The target is a DUF861 domain-containing protein from Alphaproteobacteria: MNKLTLIKGSDRIASSELGEEFKANEPQGEPVAMIRSKDWREGPDAGVWECTPGKWKRAVKNAEFAHFVMGRCQFHHEDGTVLEIAAGDAVYFPAHTRGTWNVIETVRKTYFLLPLE

The starting design is an 81-residue helical minibinder: SLEEREFMLETFRRAARGERMTGEERRRFRRFARRNKGFLPELARRIRAAMKEVAEKEGMFSDKFLALQKVLHLVEEALAQ

Folding the sequences together gives this model.
């Protein structure tokens, strides 16, 4: 049965309600970024993701649309481009986008992952 | 029953391979989880251990992690009831 999905108050959900903390992929130095996330759908995936400060390598194969609701970070694309991201910004990442996150103030995003073909 | 617990374990094993539940399988899992609550703490522990390993190797947006997360949510839902 196809149902609408509502993520209520994504900016106000308590961090502990997003699930357990996991270490970010391939962290670089300190602090080591820690991530919590909760998925609201059974495909295509959509949910809320939160990450504490730190530098780490993005490891996502899917195309992703993300709206940041909290914090400040940079994405350093492997091609040398640097994207400055703050609360209120939305970013589309093409499939197989590679690069490094630099999270400056704990960020939270509402995300949508497009399925791979 | 033993059959019901085996279904839940097989669902976990498939999720660990990146396979998603169908709507029918999800409804069945919910029903079996409610009927087998004593089994759920151990199952949750195994799912969480698998998720930690997958997060380190493939990331939290990998097919395996997301599939495991879906199964864990159903287990936690049943434990909360």

The site spans several of the target's strands and the loops around them. Target residues Trp49, Val60, Lys109, Tyr111 and Leu113 form a largely hydrophobic pocket, which holds Phe61 from the binder loop between helices 3 and 4. Nearby, target Phe22 lies against binder Met51, Lys52, Ala55, Met60 and Phe65. An acidic stretch of the target, made up of Asp39, Glu42 and Asp45, faces binder Arg20, Arg26, Gln69 and Lys70.

All structures and effects on binding described here are computed rather than measured. Each mutant is made from, and compared with, the working design, meaning the best design so far.

## Mutant 1: M60V

What happens when M60V shortens a side chain in the binder's pocket loop?

The edit is predicted to boost binding. Binder Met60 touches target Phe22 and Ile35, whereas Val60 touches only Ile35. A compact side chain may fit this spot more comfortably, even though it reaches less of the target. M60V enters the working design.

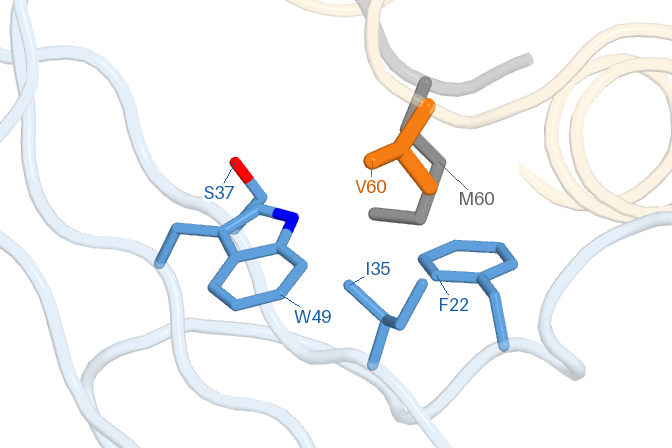
M60V is shown with the old side chain in gray, the new one in orange, and target Phe22, Ile35, Ser37 and Trp49 in blue. The close-ups each come from a single predicted structure, whose polar contacts are dashed; a bond that most other predictions lack is treated as absent in the text.

## Mutant 2: V60M and L79M

How does the binder fare if V60M restores methionine and L79M alters helix 4?

Predicted binding diminishes sharply. Binder Met60 regains its contact with target Phe22, while binder position 79 has no lasting target contact as either leucine or methionine. Undoing M60V probably explains part of the loss, and L79M may add to it in a way the contacts do not show. Neither edit is kept.

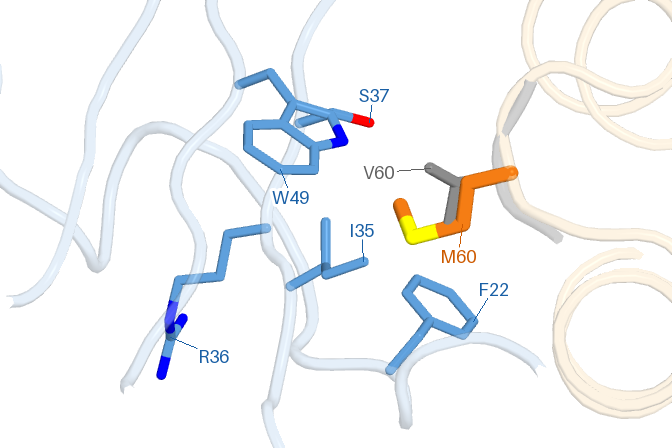
V60M is shown beside target Phe22, Ile35, Arg36, Ser37 and Trp49.

## Mutant 3: R20H

What does R20H do in the binder loop facing the acidic stretch?

It leaves predicted binding about the same. Binder Arg20 forms a salt bridge with target Asp45, and His20 has no persistent partner. Elsewhere, binder Phe61 gains contact with target Glu64, and binder Lys70 trades a hydrogen bond to the backbone of target Arg41 for contact with Glu42. The salt bridge seems dispensable, or these shifts offset its loss. The working design retains Arg20.

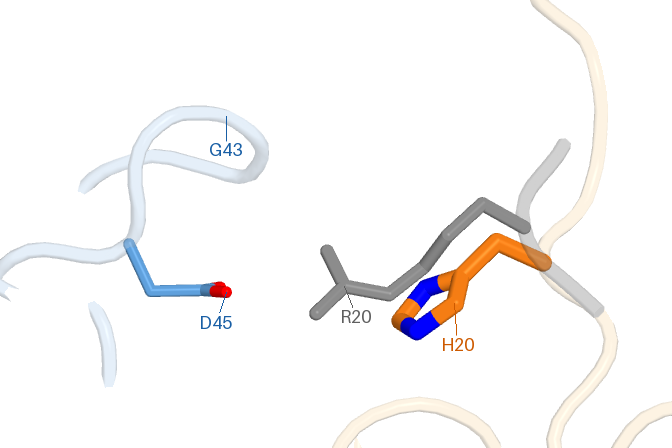
R20H is shown near target Gly43 and Asp45.

## Mutant 4: R20T and R27E

What follows when R20T and R27E replace two binder arginines?

Modelled binding is essentially unchanged. Binder Thr20 gives up the salt bridge to target Asp45, and binder Lys70 makes the same trade as in the previous mutant. Position 27, in binder helix 2, does not engage the target consistently before or after. This again suggests that the Arg20 bridge is not essential. Neither edit is adopted.

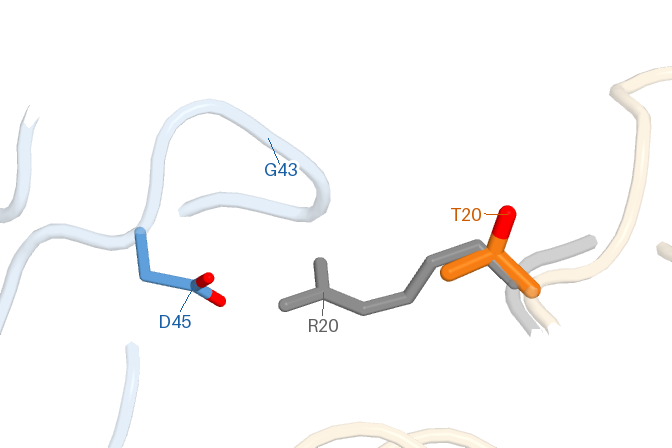
R20T is shown near target Gly43 and Asp45.

## Mutant 5: R26N and G59T

What is the effect of R26N in helix 2 together with G59T in the pocket loop?

The pair is predicted to diminish binding greatly. Beforehand, binder Arg26 rests against target Glu42 and forms a salt bridge with it, while binder Gly59 just grazes target Asn25. The mutant cannot be placed reliably on the target, so its contacts are unknown. Losing the charge pair could matter, as could replacing a glycine that may let the loop turn. Both edits are dropped.

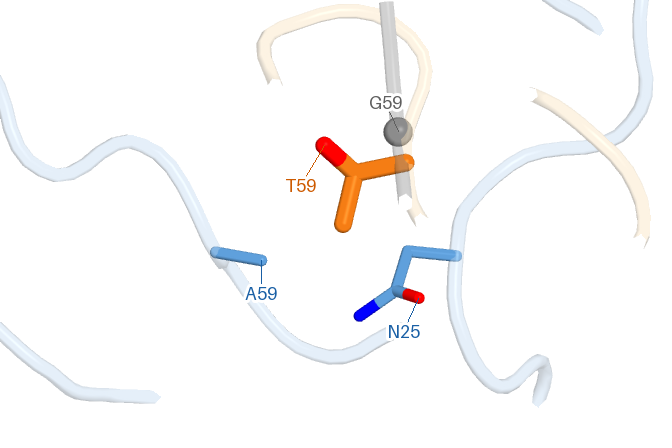
G59T is shown with target Asn25 and Ala59.

## Mutant 6: V54A and H73N

How do V54A in helix 3 and H73N in helix 4 affect the design?

Together they boost predicted binding. Binder His73 has no regular partner on the target, but Asn73 hydrogen-bonds to target Asp39, an amide being a good donor for a carboxylate. Binder position 54 makes no lasting target contact in either form. Binder Phe61 also picks up target Glu64, and binder Lys70 picks up target Glu42. The new hydrogen bond is a plausible cause, though neither edit is tested alone. Both join the working design.

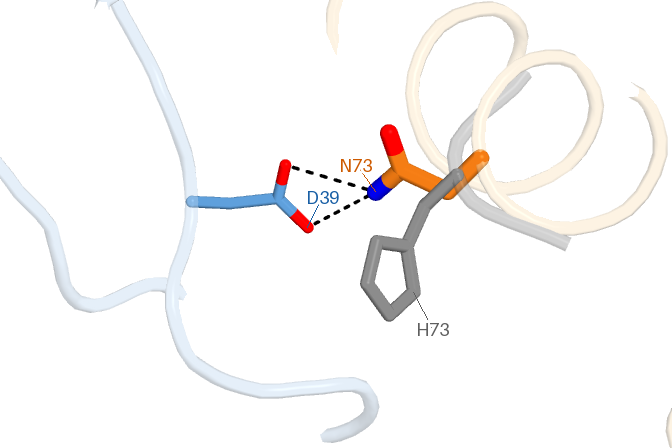
H73N is shown with target Asp39.

## Mutant 7: F61Y

What happens when F61Y adds a hydroxyl to the binder ring in the pocket?

Binding is predicted to diminish steeply. Binder Phe61 contacts target Trp49, Val60, Glu64, Lys109, Tyr111 and Leu113, but Tyr61 keeps only Trp49 and Val60. The hydroxyl probably lacks room, or is costly to bury, and stops the ring from seating fully. Phe61 stays.

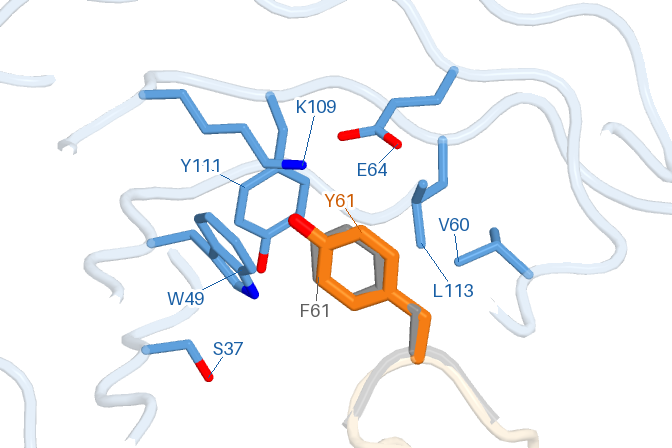
F61Y is shown among target Trp49, Val60, Glu64, Lys109, Tyr111 and Leu113.

## Mutant 8: Q69N

What comes of Q69N, which shortens an amide side chain in helix 4?

This edit strongly diminishes computed binding. Binder Gln69 hydrogen-bonds to the backbone of target Ser37 and lies against Asp39, whereas Asn69 scarcely reaches Ser37. Target Asp39 also loses its close packing with binder Lys70 and its hydrogen bond with binder Asn73, and binder Phe61 loses target Glu64. Glutamine's extra carbon appears necessary for the amide to reach the strand. The edit is discarded.

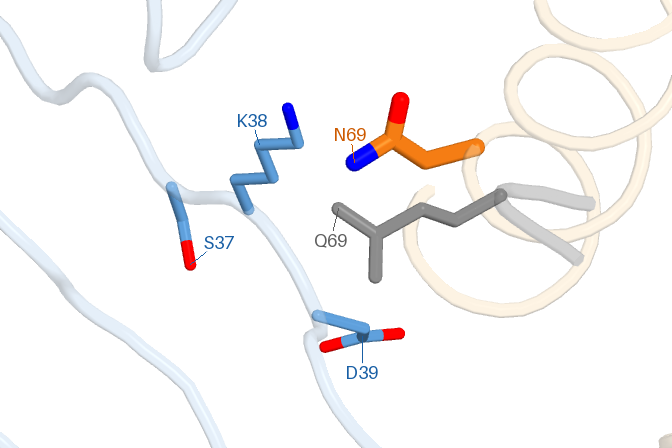
Q69N is shown alongside target Ser37, Lys38 and Asp39.

## Mutant 9: V60I

How does the pocket loop respond when V60I adds one carbon?

The mutant is predicted to diminish binding by a wide margin. Binder Ile60 reaches target Phe22 and Trp49 as well as Ile35, but its neighbor Phe61 loses target Glu64 and Lys109. Extra bulk may nudge the ring out of its best position. Isoleucine and methionine both touch more of the target than valine does, yet both fare worse. Val60 remains.

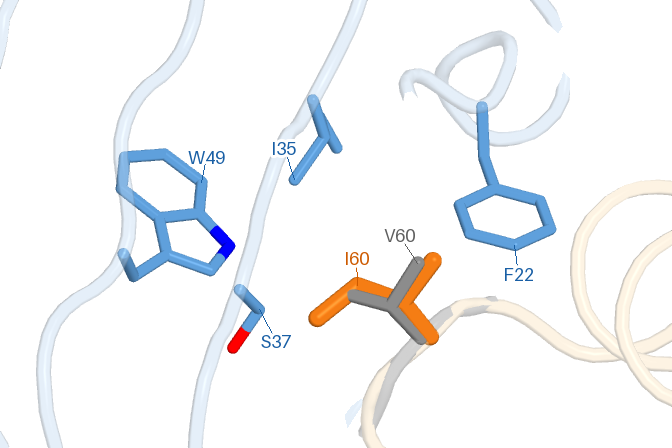
V60I is shown beside target Phe22, Ile35, Ser37 and Trp49.

## Mutant 10: E56D and F61Q

What results from E56D in helix 3 combined with F61Q at the pocket?

Expected binding is greatly diminished. Binder position 56 only brushes target Asn25 with either acid. Binder Gln61 still touches target Trp49 and Val60, adds Arg58 and Trp101, and hydrogen-bonds to Trp101, Lys109 and the backbone of Ala59, but it leaves Glu64, Tyr111 and Leu113. The binder shifts, and its Gln69 and Lys70 lose packing against target Asp39 and Glu42, respectively. New hydrogen bonds seem a poor substitute for a buried ring, although E56D may contribute. Neither edit is retained.

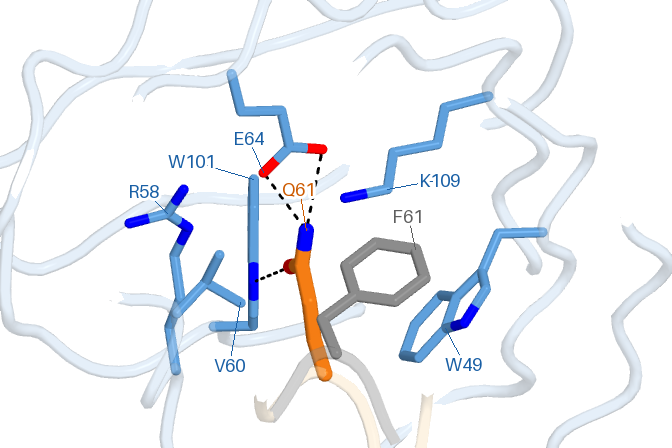
F61Q is shown with the old binder laid onto the new pose, among target Trp49, Arg58, Val60, Glu64, Trp101 and Lys109.

## Mutant 11: D63Q

What happens when D63Q replaces an acid in helix 4 with a neutral amide?

The change is predicted to diminish binding severely. Binder Asp63 forms a salt bridge with target Lys61, and glutamine has no charge to sustain it. That pair may help orient the binder, but the mutant's placement is too uncertain to show what Gln63 does. The working design keeps Asp63.

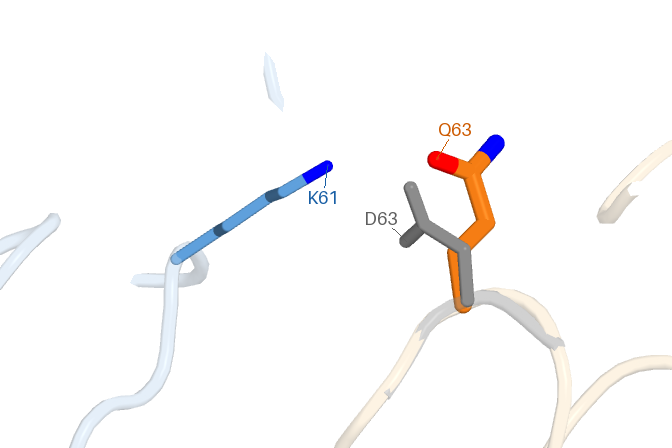
D63Q is shown near target Lys61, with the mutant laid onto the earlier design's pose.

## Mutant 12: R20E and K52G

How does the design fare with the charge reversal R20E and with K52G in helix 3?

These edits diminish predicted binding. Binder Glu20 puts a negative charge near target Asp45, where Arg20 makes a salt bridge. Binder Gly52 loses nearly all the contact that lysine's long chain makes with target Phe22. Binder Gln69 and Lys70 also stop packing against target Asp39, and Lys70 loses its hydrogen bond to the target's Arg41 backbone. Repulsion, lost packing and a helix loosened by glycine are all possible causes. Neither edit goes forward.

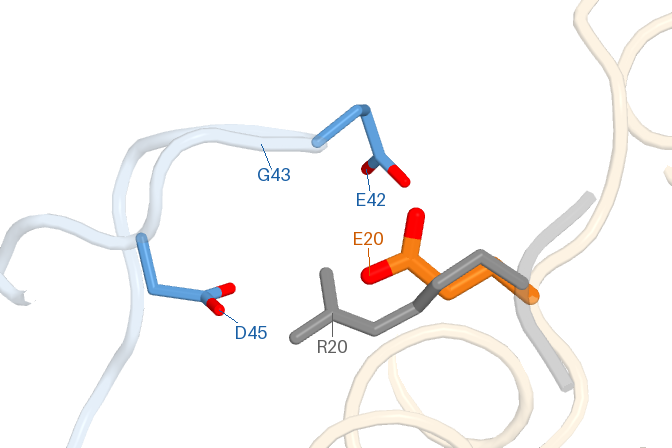
R20E is shown near target Glu42, Gly43 and Asp45.

## Mutant 13: R48M and F61V

What do R48M in helix 3 and F61V at the pocket do together?

They are predicted to diminish binding substantially. Binder Met48 still touches target Glu20 and adds Phe22, but lacks arginine's salt bridge to Glu20. In the pocket, binder Val61 reaches only target Val60. The bridge from binder Asp63 to target Lys61 disappears too, as does the contact of binder Gln69 with target Asp39. Valine is probably too small for the pocket, though its effect cannot be separated from that of R48M. Both are set aside.

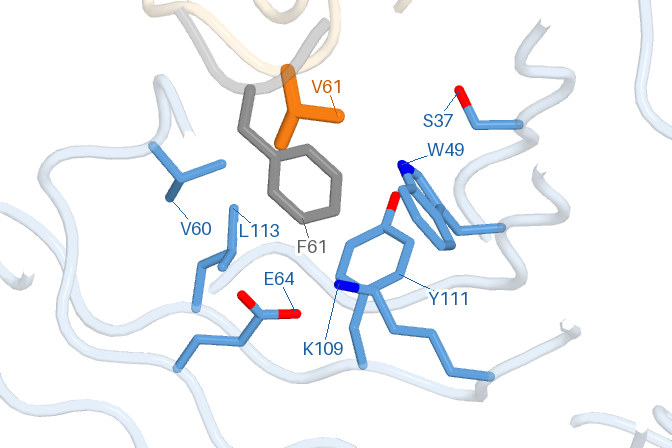
F61V is shown among target Trp49, Val60, Glu64, Lys109, Tyr111 and Leu113.

## Mutant 14: V60I and F65W

What if V60I is paired with F65W, a larger ring in helix 4?

Modelled binding diminishes sharply. Binder Trp65 meets target Phe22 as Phe65 does, and binder Ile60 touches Phe22 in addition to Ile35. Binder Arg26 and Lys70 gain hydrogen bonds to the target backbone, and binder Leu66 reaches target Leu113. However, binder Phe61 again loses target Glu64 and Lys109. Because V60I alone brings a large predicted loss, this says little about Trp65. The working design is unchanged.

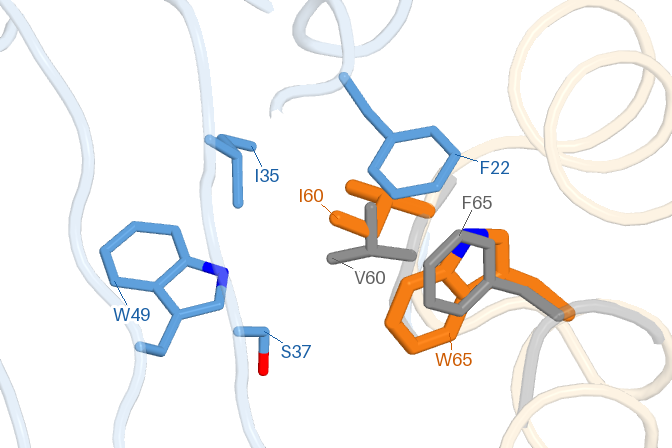
V60I and F65W are shown with target Phe22, Ile35, Ser37 and Trp49.

## Mutant 15: E19K and L72R

What follows when E19K in a loop and L72R in helix 4 make the binder more positive?

The combination is predicted to boost binding. Neither position holds a lasting target contact before or after, and binder Lys70 loses its packing against target Asp39, so the contacts do not explain the gain. Added positive charge may suit the acidic site at longer range. Both edits enter the working design.

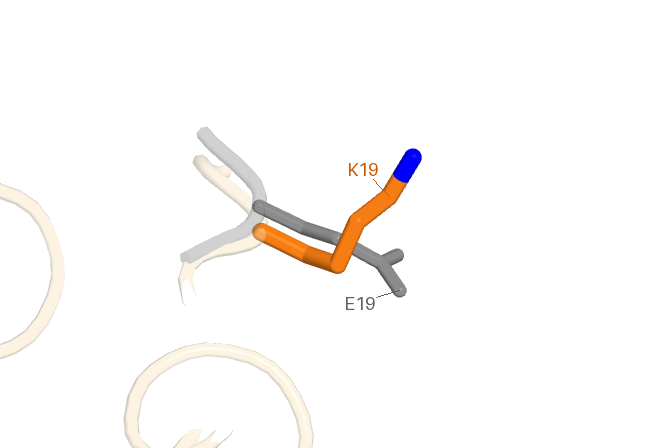
E19K is shown with no target residue close enough to be drawn.

## Mutant 16: F61Q and Q69R

How does F61Q fare alongside Q69R?

Predicted binding diminishes. Binder Gln61 touches target Trp49 and Val60 and hydrogen-bonds to Glu64, but gives up Lys109, Tyr111 and Leu113. Binder Arg69 keeps glutamine's contacts and adds hydrogen bonds to target Ser37 and Tyr111, contact with Lys38 and a salt bridge with Asp39. Elsewhere, binder Arg20 loses a hydrogen bond to the target's Glu42 backbone, and binder Leu66 leaves target Asp45. The loss is milder than in the earlier F61Q mutant, so Arg69 may compensate in part, but it is not tested alone. Neither edit is kept.

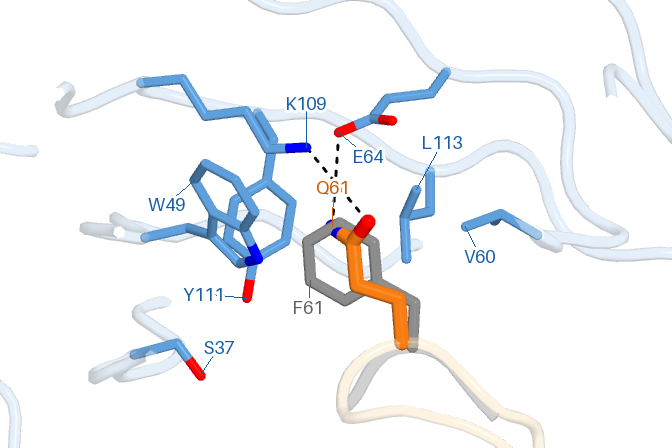
F61Q is shown among target Trp49, Val60, Glu64, Lys109, Tyr111 and Leu113.

## Mutant 17: L66P

What is the effect of L66P in helix 4?

It is expected to diminish binding greatly. Binder Leu66 rests against target Asp45, which Pro66 hardly reaches. Binder Lys70 loses its salt bridge to Asp45, binder Gln69 its contact with target Asp39, and binder Arg20 its hydrogen bond to the target's Glu42 backbone. Proline cannot donate a backbone hydrogen bond and probably distorts the helix. Leu66 stays.

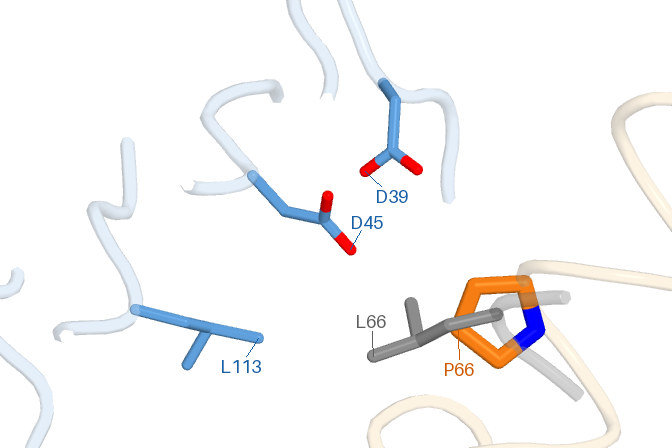
L66P is shown with target Asp39, Asp45 and Leu113.

## What this target wants

The best design is mutant 15, which carries E19K, V54A, M60V, L72R and H73N. Together these edits are predicted to boost binding greatly over the start, and the interface is modelled with confidence.

Its sequence is: SLEEREFMLETFRRAARGKRMTGEERRRFRRFARRNKGFLPELARRIRAAMKEAAEKEGVFSDKFLALQKVRNLVEEALAQ

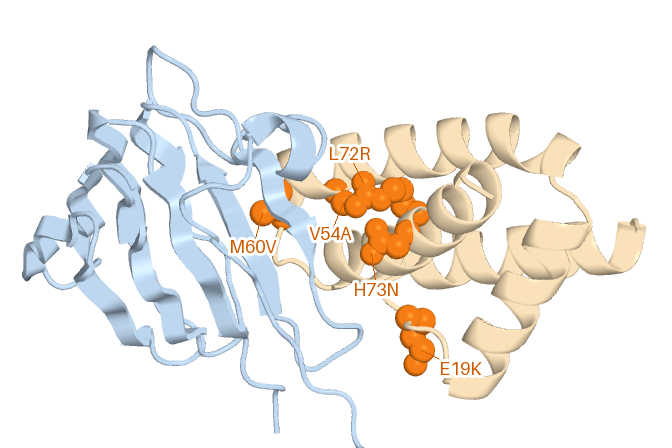
The whole final complex is shown with the target in pale blue, the binder in pale orange, and side chains that differ from the start as orange spheres.

The predictions favor phenylalanine at binder position 61, filling the pocket around target Trp49 and Tyr111, with a compact valine at binder position 60 against target Ile35. The best design also surrounds target Phe22 with the nonpolar surfaces of binder Met51, Lys52, Ala55 and Phe65, and pairs binder Arg48 with target Glu20.

Along binder helix 4, they favor an acid at 63 for target Lys61, leucine at 66, and a hydrogen-bond donor at 69 long enough to reach the backbone of target Ser37. Binder Lys70 pairs with target Asp39 and Asp45, and binder Asn73 adds a hydrogen bond to Asp39. Extra positive charge on the binder appears welcome, although its Arg20 can give way to histidine or threonine with little change.

The predictions argue against tyrosine, glutamine or valine at binder position 61, larger side chains at 60, a neutral amide at 63, proline at 66 and a shorter side chain at 69. On the weaker evidence of paired edits, they also discourage an acid at binder position 20 and the loss of binder Arg26, Lys52 or Gly59.